# Fitting a helical minibinder to a bifunctional nuclease family protein

A site that mixes greasy side chains, exposed backbone and charged residues poses a chemical problem: a binder must cover the nonpolar surface without leaving polar groups short of partners. Such a site was addressed here on a bifunctional nuclease family protein from Gemmatimonadota, using a 67-residue minibinder.

Target sequence: MRAGTLEPDPFVLVTVARLGVDRTTNSPVIVLREAVGDRVLPVWIGAPEANAIAMAMQGVQPPRPITHDLLRHVLEGLGGELVRVAITAVRNSTYFAELLVRHGERELAAIDARPSDAIAVALRTSAPILVATSLLRSPDTEEPEAGDALDSNALRAHLEQLDPQDFGRFRP

Starting binder sequence: QRSEELKKMLKMLENTFEELQERLKRLEEAEAEGEDEEKRQAAIANVQQDLQQLSIMINRYREMLAQ

Modelled complex:
Amino acid sequence: MRAGTLEPDPFVLVTVARLGVDRTTNSPVIVLREAVGDRVLPVWIGAPEANAIAMAMQGVQPPRPITHDLLRHVLEGLGGELVRVAITAVRNSTYFAELLVRHGERELAAIDARPSDAIAVALRTSAPILVATSLLRSPDTEEPEAGDALDSNALRAHLEQLDPQDFGRFRP
Amino acid sequence: QRSEELKKMLKMLENTFEELQERLKRLEEAEAEGEDEEKRQAAIANVQQDLQQLSIMINRYREMLAQ
């Protein structure tokens, strides 16, 4: 393996097609899909991050900022603009992502992130989400789609039961 | 050079927007009944949501380039 040497991959714009639960692992999964095209990338994530993404997709505004709201506030408060996020690679079954941030006129800074956090911040800032084309899968070639073992109704019901007023509130 | 990267991204967003508008027109003109009509309406809603998000992204990029 040639360390540090990878062919540049083209990137494509994706959208969050759905957020569900993989019944095989009982883990939340985000299915990203090409904005124009049918290739997908499923990404297994944690429940807190799935909740943050679901809130952003539904336009839920808690009375206090949750972690991903705070991340946006810190970025913007320090004068940064999120240009785009990208899922760039997979290593040892772990997907890597980056935030591309413009700070003033001088620099674009690339910040390492988990895909779940990158997506959560991108949705809050209306930044494009990109995926390296080498990571995308045709529905007929590899991994199951969200409809394979996922029960999106169960996840939706769970997320819909979350009261935005409970976030940031003390409950003895 | 950084402006060129933003301009390339803006062009990608604009091209995507145009392609989705074309898809929306085809979906609106298609004929379907029963369960297929429900699938058509769901696809229309999804494309409309994507177009709305792309419009916001495009406007933000135009503002960034105007700075």

All structures and outcomes below were computed, so they are plausible estimates rather than measurements.

At the start, the binder's first helix lay against target Leu13, Val36, Val83 and Pro128, among others, while its second reached Pro128, Arg102 and nearby backbone. Every variant was made from, and compared with, the best design so far, called the parent sequence. All mutations were in the binder.

## 1. p.Met57His

With p.Met57His in place, the binder was predicted to bind far worse. Met57, on the second helix, had rested against target Pro128. Histidine kept that contact, added Ala127 and hydrogen-bonded to the Ser126 backbone, but binder Arg2, Leu6 and Leu13 each lost a packing contact. A rigid, polar ring may have fitted less easily than flexible methionine.

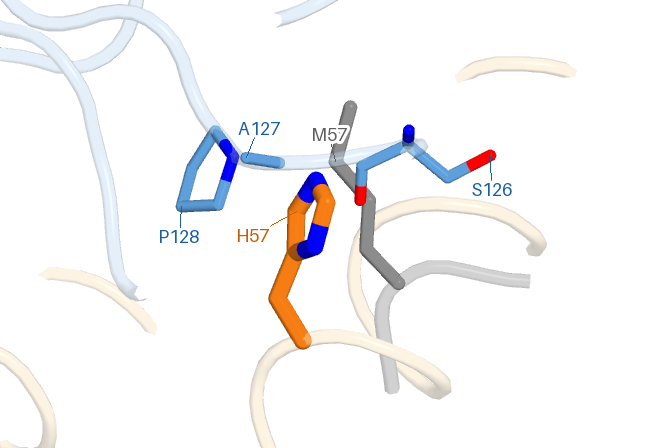
The p.Met57His site, with the old side chain in gray, the new one in orange and target Ser126, Ala127 and Pro128 in blue. Only one of the repeated predictions is pictured each time, with dashes for its possible hydrogen bonds; some don't hold up in repeat predictions, and the text doesn't count them.

## 2. p.Glu19Arg and p.Arg23Ser

For the variant with p.Glu19Arg and p.Arg23Ser, predicted affinity decreased sharply. The binder adopted a different pose. Glu19, on the first helix, had touched target Val36, whereas Arg19 met Arg102 and the Leu82 backbone. Position 23, previously without a steady partner, now grazed target Arg102 and Leu108. Neither mutation could be blamed individually.

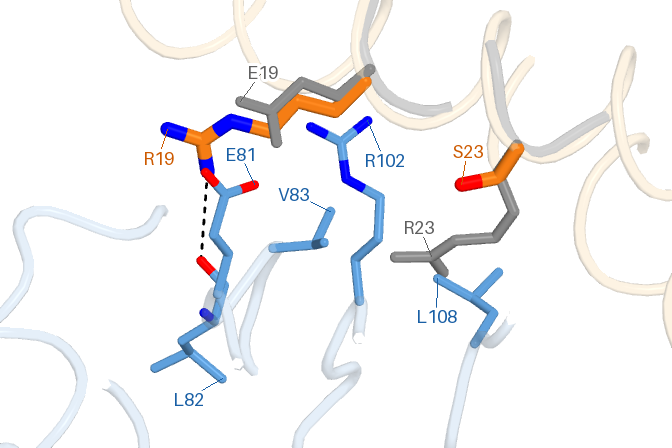
Mutations p.Glu19Arg and p.Arg23Ser near target Leu82, Arg102 and Leu108, with the old binder laid onto the new pose.

## 3. p.Arg23Lys

The p.Arg23Lys change was predicted to help binding. Both side chains are positively charged, and neither held a steady contact with the target, so the contacts did not explain the gain. Lys23 was carried forward in the parent sequence.

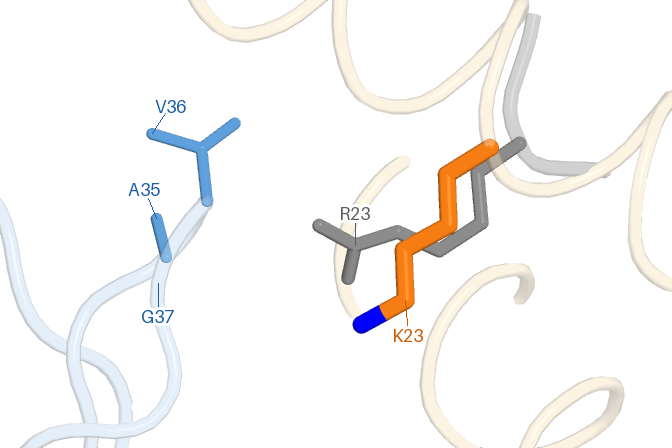
Mutation p.Arg23Lys with target Ala35, Val36 and Gly37.

## 4. p.Met12Phe and p.Met57His

Modelled with the target, the variant carrying p.Met12Phe and p.Met57His seemed a much weaker binder. Met12, on the first helix, had only brushed target Leu130; phenylalanine packed against it, Phe11 and Val12. His57 again added contacts with target Ser126 and Ala127. However, binder Leu13 lost both its partners, target Leu13 and Pro128, and binder Arg60 lost its hydrogen bond to the Thr125 backbone. Histidine had already been costly alone, so the effect of phenylalanine remained uncertain.

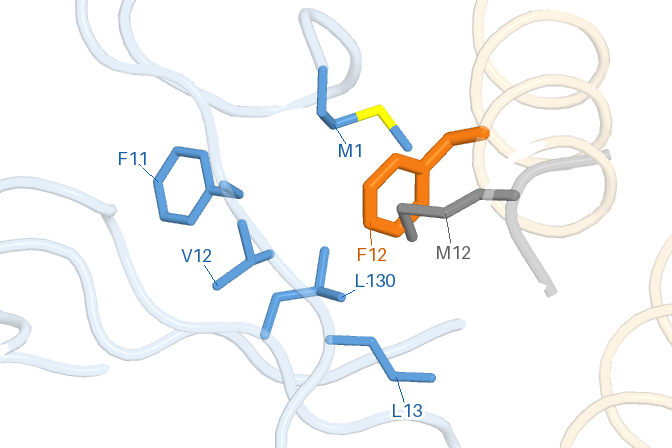
Mutation p.Met12Phe with target Phe11, Val12 and Leu130.

## 5. p.Met57His

With p.Met57His introduced alone into the Lys23 parent sequence, computed affinity fell steeply. Histidine touched target Ala127 as well as Pro128, this time without a hydrogen bond. As in both earlier histidine variants, binder Leu13 came away from Pro128, suggesting that the ring disturbed how the two helices shared this proline.

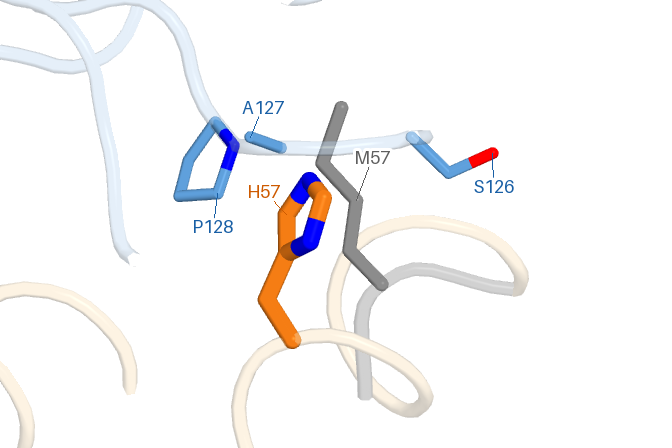
Mutation p.Met57His with target Ser126, Ala127 and Pro128.

## 6. p.Leu13Val and p.Met64Tyr

Against the parent sequence, the variant with p.Leu13Val and p.Met64Tyr ranked far lower for predicted binding. Binder Leu13 had packed against target Leu13 and Pro128, and Met64, late in the second helix, against Glu81 and Arg102. The variant could not be placed reliably on the target, leaving no new contacts to interpret. Either the shorter valine or the bulkier tyrosine could have been responsible.

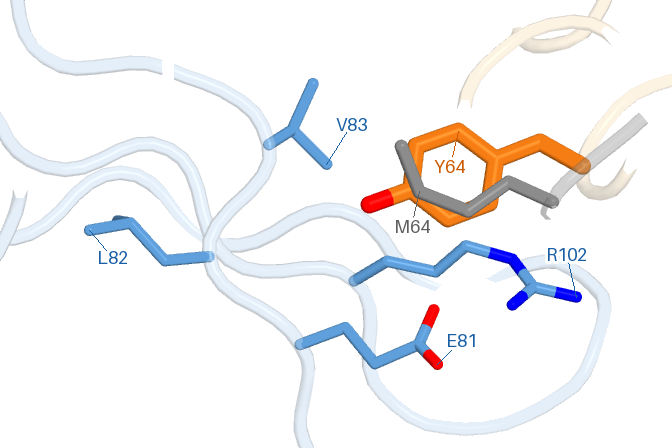
Mutation p.Met64Tyr with target Glu81, Val83 and Arg102.

## 7. p.Glu19Leu

With p.Glu19Leu in place, the binder was expected to bind far worse. Leucine touched target Val36 just as glutamate had, so a greasier side chain brought no new partner. Elsewhere, binder Arg2 came close to target Arg102, a potentially repulsive pairing, though it was unclear whether this explained so large a loss.

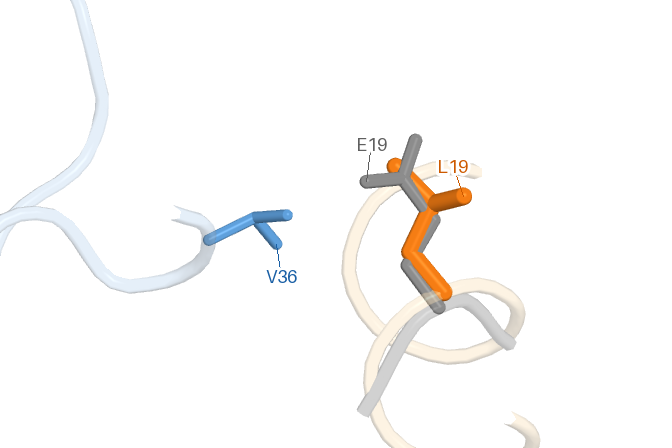
Mutation p.Glu19Leu with target Val36.

## 8. p.Leu13Ile and p.Tyr61Asp

For the variant with p.Leu13Ile and p.Tyr61Asp, predicted affinity dropped greatly. Isoleucine kept target Pro128 but lost target Leu13. Tyr61, on the second helix, had covered target Val83 and Pro128 while hydrogen-bonding to the Val83 backbone; short, charged aspartate did neither. That loss was a plausible cause, although the mutations were not separated. A new salt bridge from binder Asp50 to target Arg33 did not compensate.

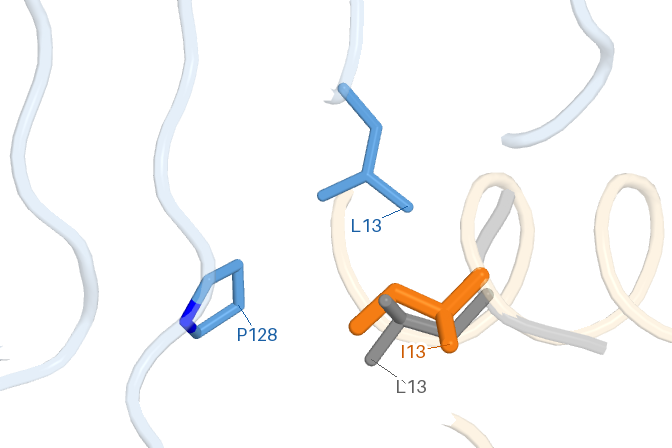
Mutation p.Leu13Ile with target Leu13 and Pro128.

## 9. p.Leu13Val and p.Arg60Ser

Together, p.Leu13Val and p.Arg60Ser were predicted to hurt binding severely. Valine lost target Leu13 and only skimmed Pro128. Arg60, on the second helix, had hydrogen-bonded to the backbone of target Leu82 and Thr125, whereas serine had no lasting contact. Arginine can donate to separate carbonyls at the end of a long side chain, a reach that serine lacks. Both losses may have contributed.

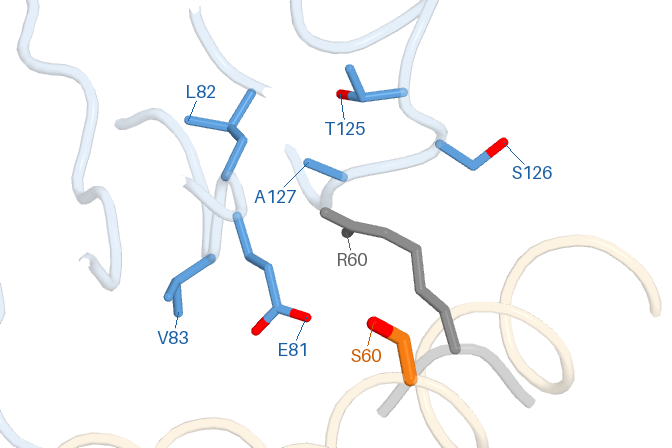
Mutation p.Arg60Ser with target Leu82, Thr125 and Ser126.

## 10. p.Leu13Ala

In the model, the p.Leu13Ala variant seemed a far weaker binder, and no dependable binding arrangement emerged. Alanine's methyl group presumably could not fill the space that leucine had occupied against target Leu13 and Pro128. This single mutation pointed to a need for nonpolar bulk at binder position 13.

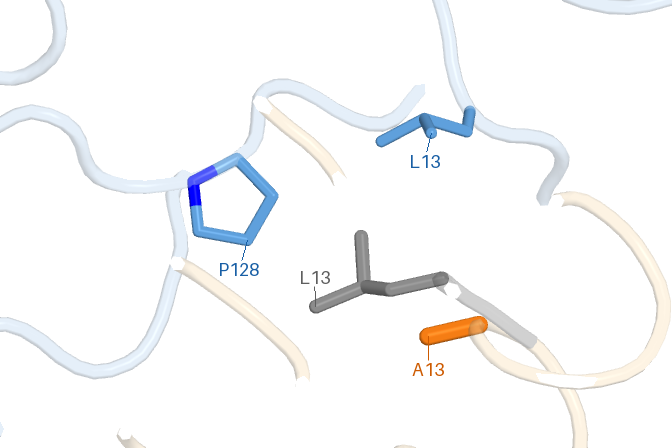
Mutation p.Leu13Ala with target Leu13 and Pro128.

## 11. p.Met64Glu

With p.Met64Glu introduced, predicted affinity fell markedly. Neutral methionine had lain against both target Glu81 and Arg102. Glutamate formed a salt bridge with Arg102 but also put its negative charge near Glu81, and binder Gln67 lost its hydrogen bond to Arg102. Repulsion, along with the cost of stripping water from a carboxylate, may have outweighed the attraction.

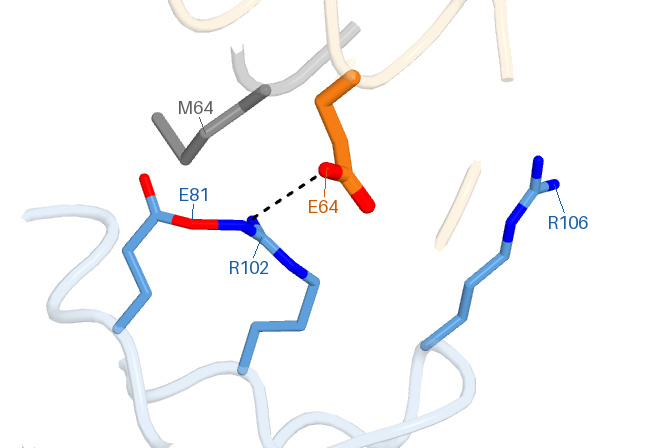
Mutation p.Met64Glu with target Glu81, Arg102 and Arg106.

## 12. p.Met57Gly

Compared with the parent sequence, the p.Met57Gly variant ranked far lower for modelled binding. Its position on the target was uncertain. Glycine removed the side chain that had covered target Pro128 and also tends to destabilize helices, so either effect could have mattered.

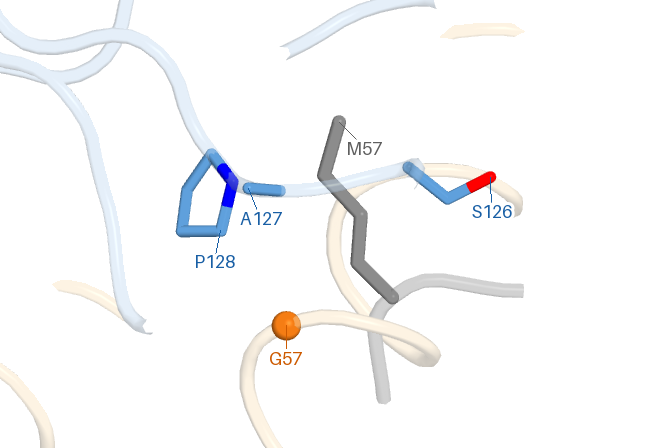
Mutation p.Met57Gly with target Ser126, Ala127 and Pro128.

## 13. p.Leu6Gly

With p.Leu6Gly in place, the binder was predicted to bind worse. Leu6, early in the first helix, had packed against target Val83, while glycine made no steady contact. Binder Met64 and Gln67 also let go of target Arg102, suggesting that leucine helped support this end of the interface.

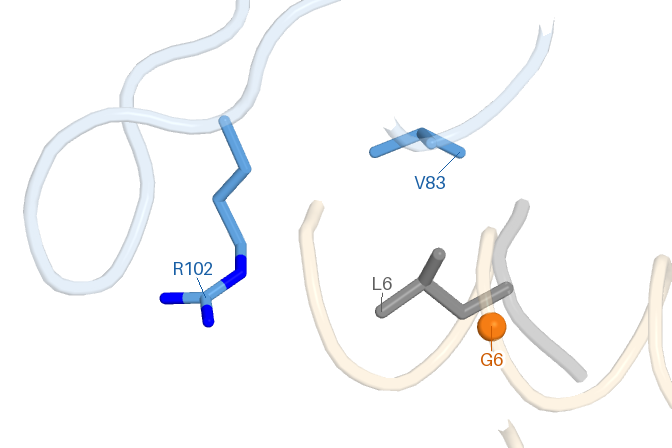
Mutation p.Leu6Gly with target Val83 and Arg102.

## 14. p.Leu20Glu and p.Met57Phe

For the variant with p.Leu20Glu and p.Met57Phe, computed affinity decreased heavily. Glutamate kept leucine's contact with target Val36 but brought a charge to that nonpolar surface. Phenylalanine spread from target Pro128 onto Ser126 and Ala127, while binder Leu13 lost both its partners. This echoed histidine and hinted that rings at position 57 crowded the interface, although Glu20 may have shared the blame.

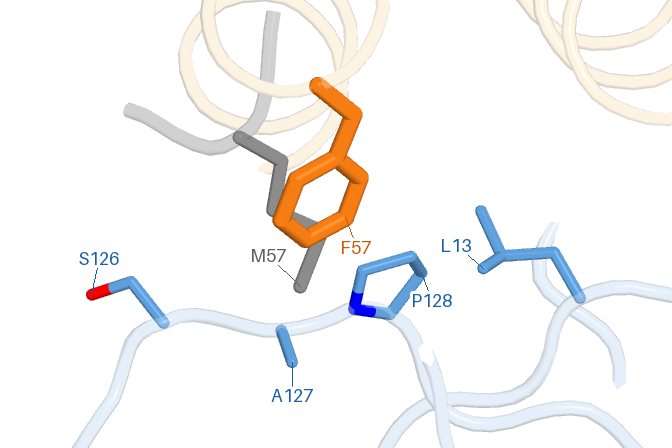
Mutation p.Met57Phe with target Leu13, Ser126, Ala127 and Pro128.

## 15. p.Leu13Met and p.Lys39Arg

The combination of p.Leu13Met and p.Lys39Arg was predicted to be roughly neutral for binding. Methionine lost target Leu13 but retained Pro128, perhaps because it offered similar nonpolar bulk. Position 39, on the second helix, had no steady target contact before or after. The parent sequence was kept.

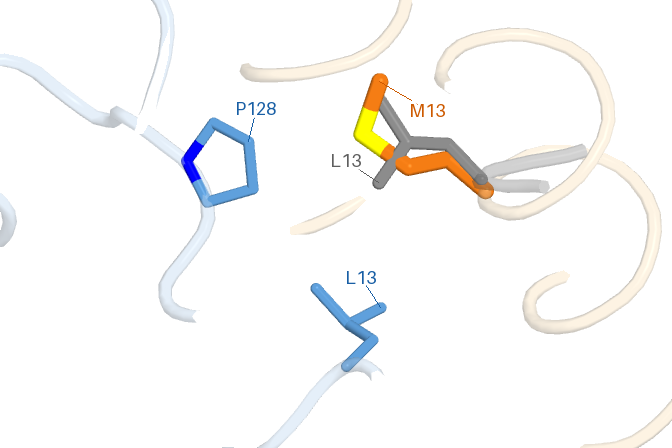
Mutation p.Leu13Met with target Leu13 and Pro128.

## 16. p.Ile56Leu and p.Tyr61Arg

Modelled in the complex, the variant with p.Ile56Leu and p.Tyr61Arg seemed a weaker binder. Position 56 just grazed target Ser126 either way. Arg61 still reached target Pro128 but lost tyrosine's packing and hydrogen bond at Val83, and binder Arg60 lost its bond to the Leu82 backbone. These changes made position 61 the likelier cause, without proving it.

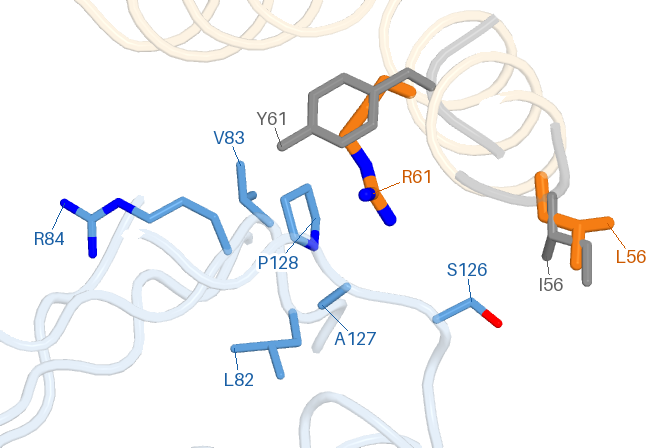
Mutations p.Ile56Leu and p.Tyr61Arg with target Val83, Ser126 and Pro128.

## 17. p.Arg2Ala and p.Lys8Ser

With p.Arg2Ala and p.Lys8Ser introduced, predicted affinity rose. Arg2, at the start of the first helix, had hydrogen-bonded to the backbone of target Glu105 and Arg106. Alanine gave up those bonds, kept packing against Arg106 and Leu108, and added Arg102, while binder Glu5 gained target Leu100. Position 8 had no steady contact in either form. Less positive charge near the target's arginines may have helped, but neither mutation was tested alone. Both were carried forward.

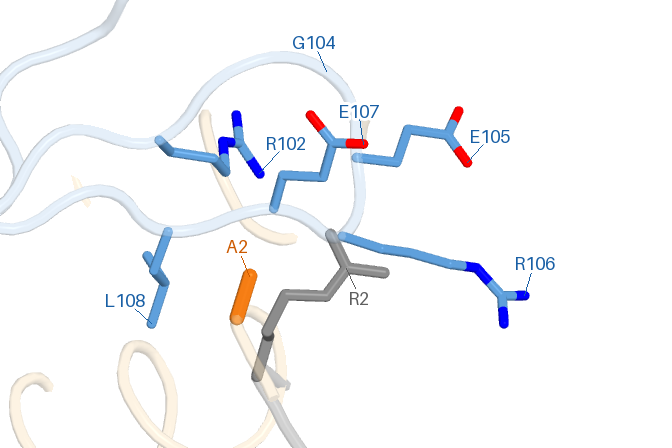
Mutation p.Arg2Ala with target Arg102, Glu105, Arg106 and Leu108.

## The resulting design

The best design combined p.Arg2Ala, p.Lys8Ser and p.Arg23Lys. It ranked far above the start for predicted binding, with a confidently modelled interface.

Final binder sequence: QASEELKSMLKMLENTFEELQEKLKRLEEAEAEGEDEEKRQAAIANVQQDLQQLSIMINRYREMLAQ

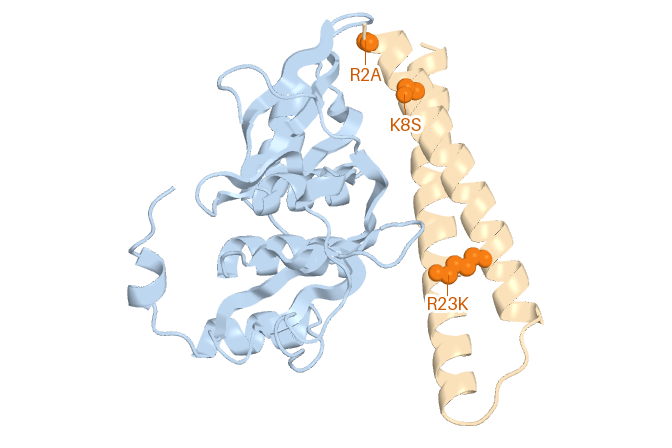
The whole final complex, with the target in pale blue, the binder in pale orange and side chains that differ from the start as orange spheres.

## What this target wanted from a binder

The predictions favored a nonpolar center around target Pro128, covered by binder Met9, Leu13, Met57 and Tyr61. Position 13 suited leucine and apparently tolerated methionine, while position 57 suited flexible methionine. Tyr61 and Arg60 supplied hydrogen bonds to exposed target backbone, though their replacements were only tested alongside other mutations. Around this center, the predictions favored Leu6 against target Val83, neutral Met64 beside Glu81 and Arg102, and Glu19 over leucine at Val36. Small, uncharged Ala2 paired with Ser8 was also preferred, as was Lys23, for reasons the contacts left open.

The predictions argued against tiny side chains at binder positions 6, 13 and 57, histidine and possibly other rings at 57, and a negative charge at 64. A new hydrogen bond or salt bridge did not pay off when existing packing or charge balance suffered.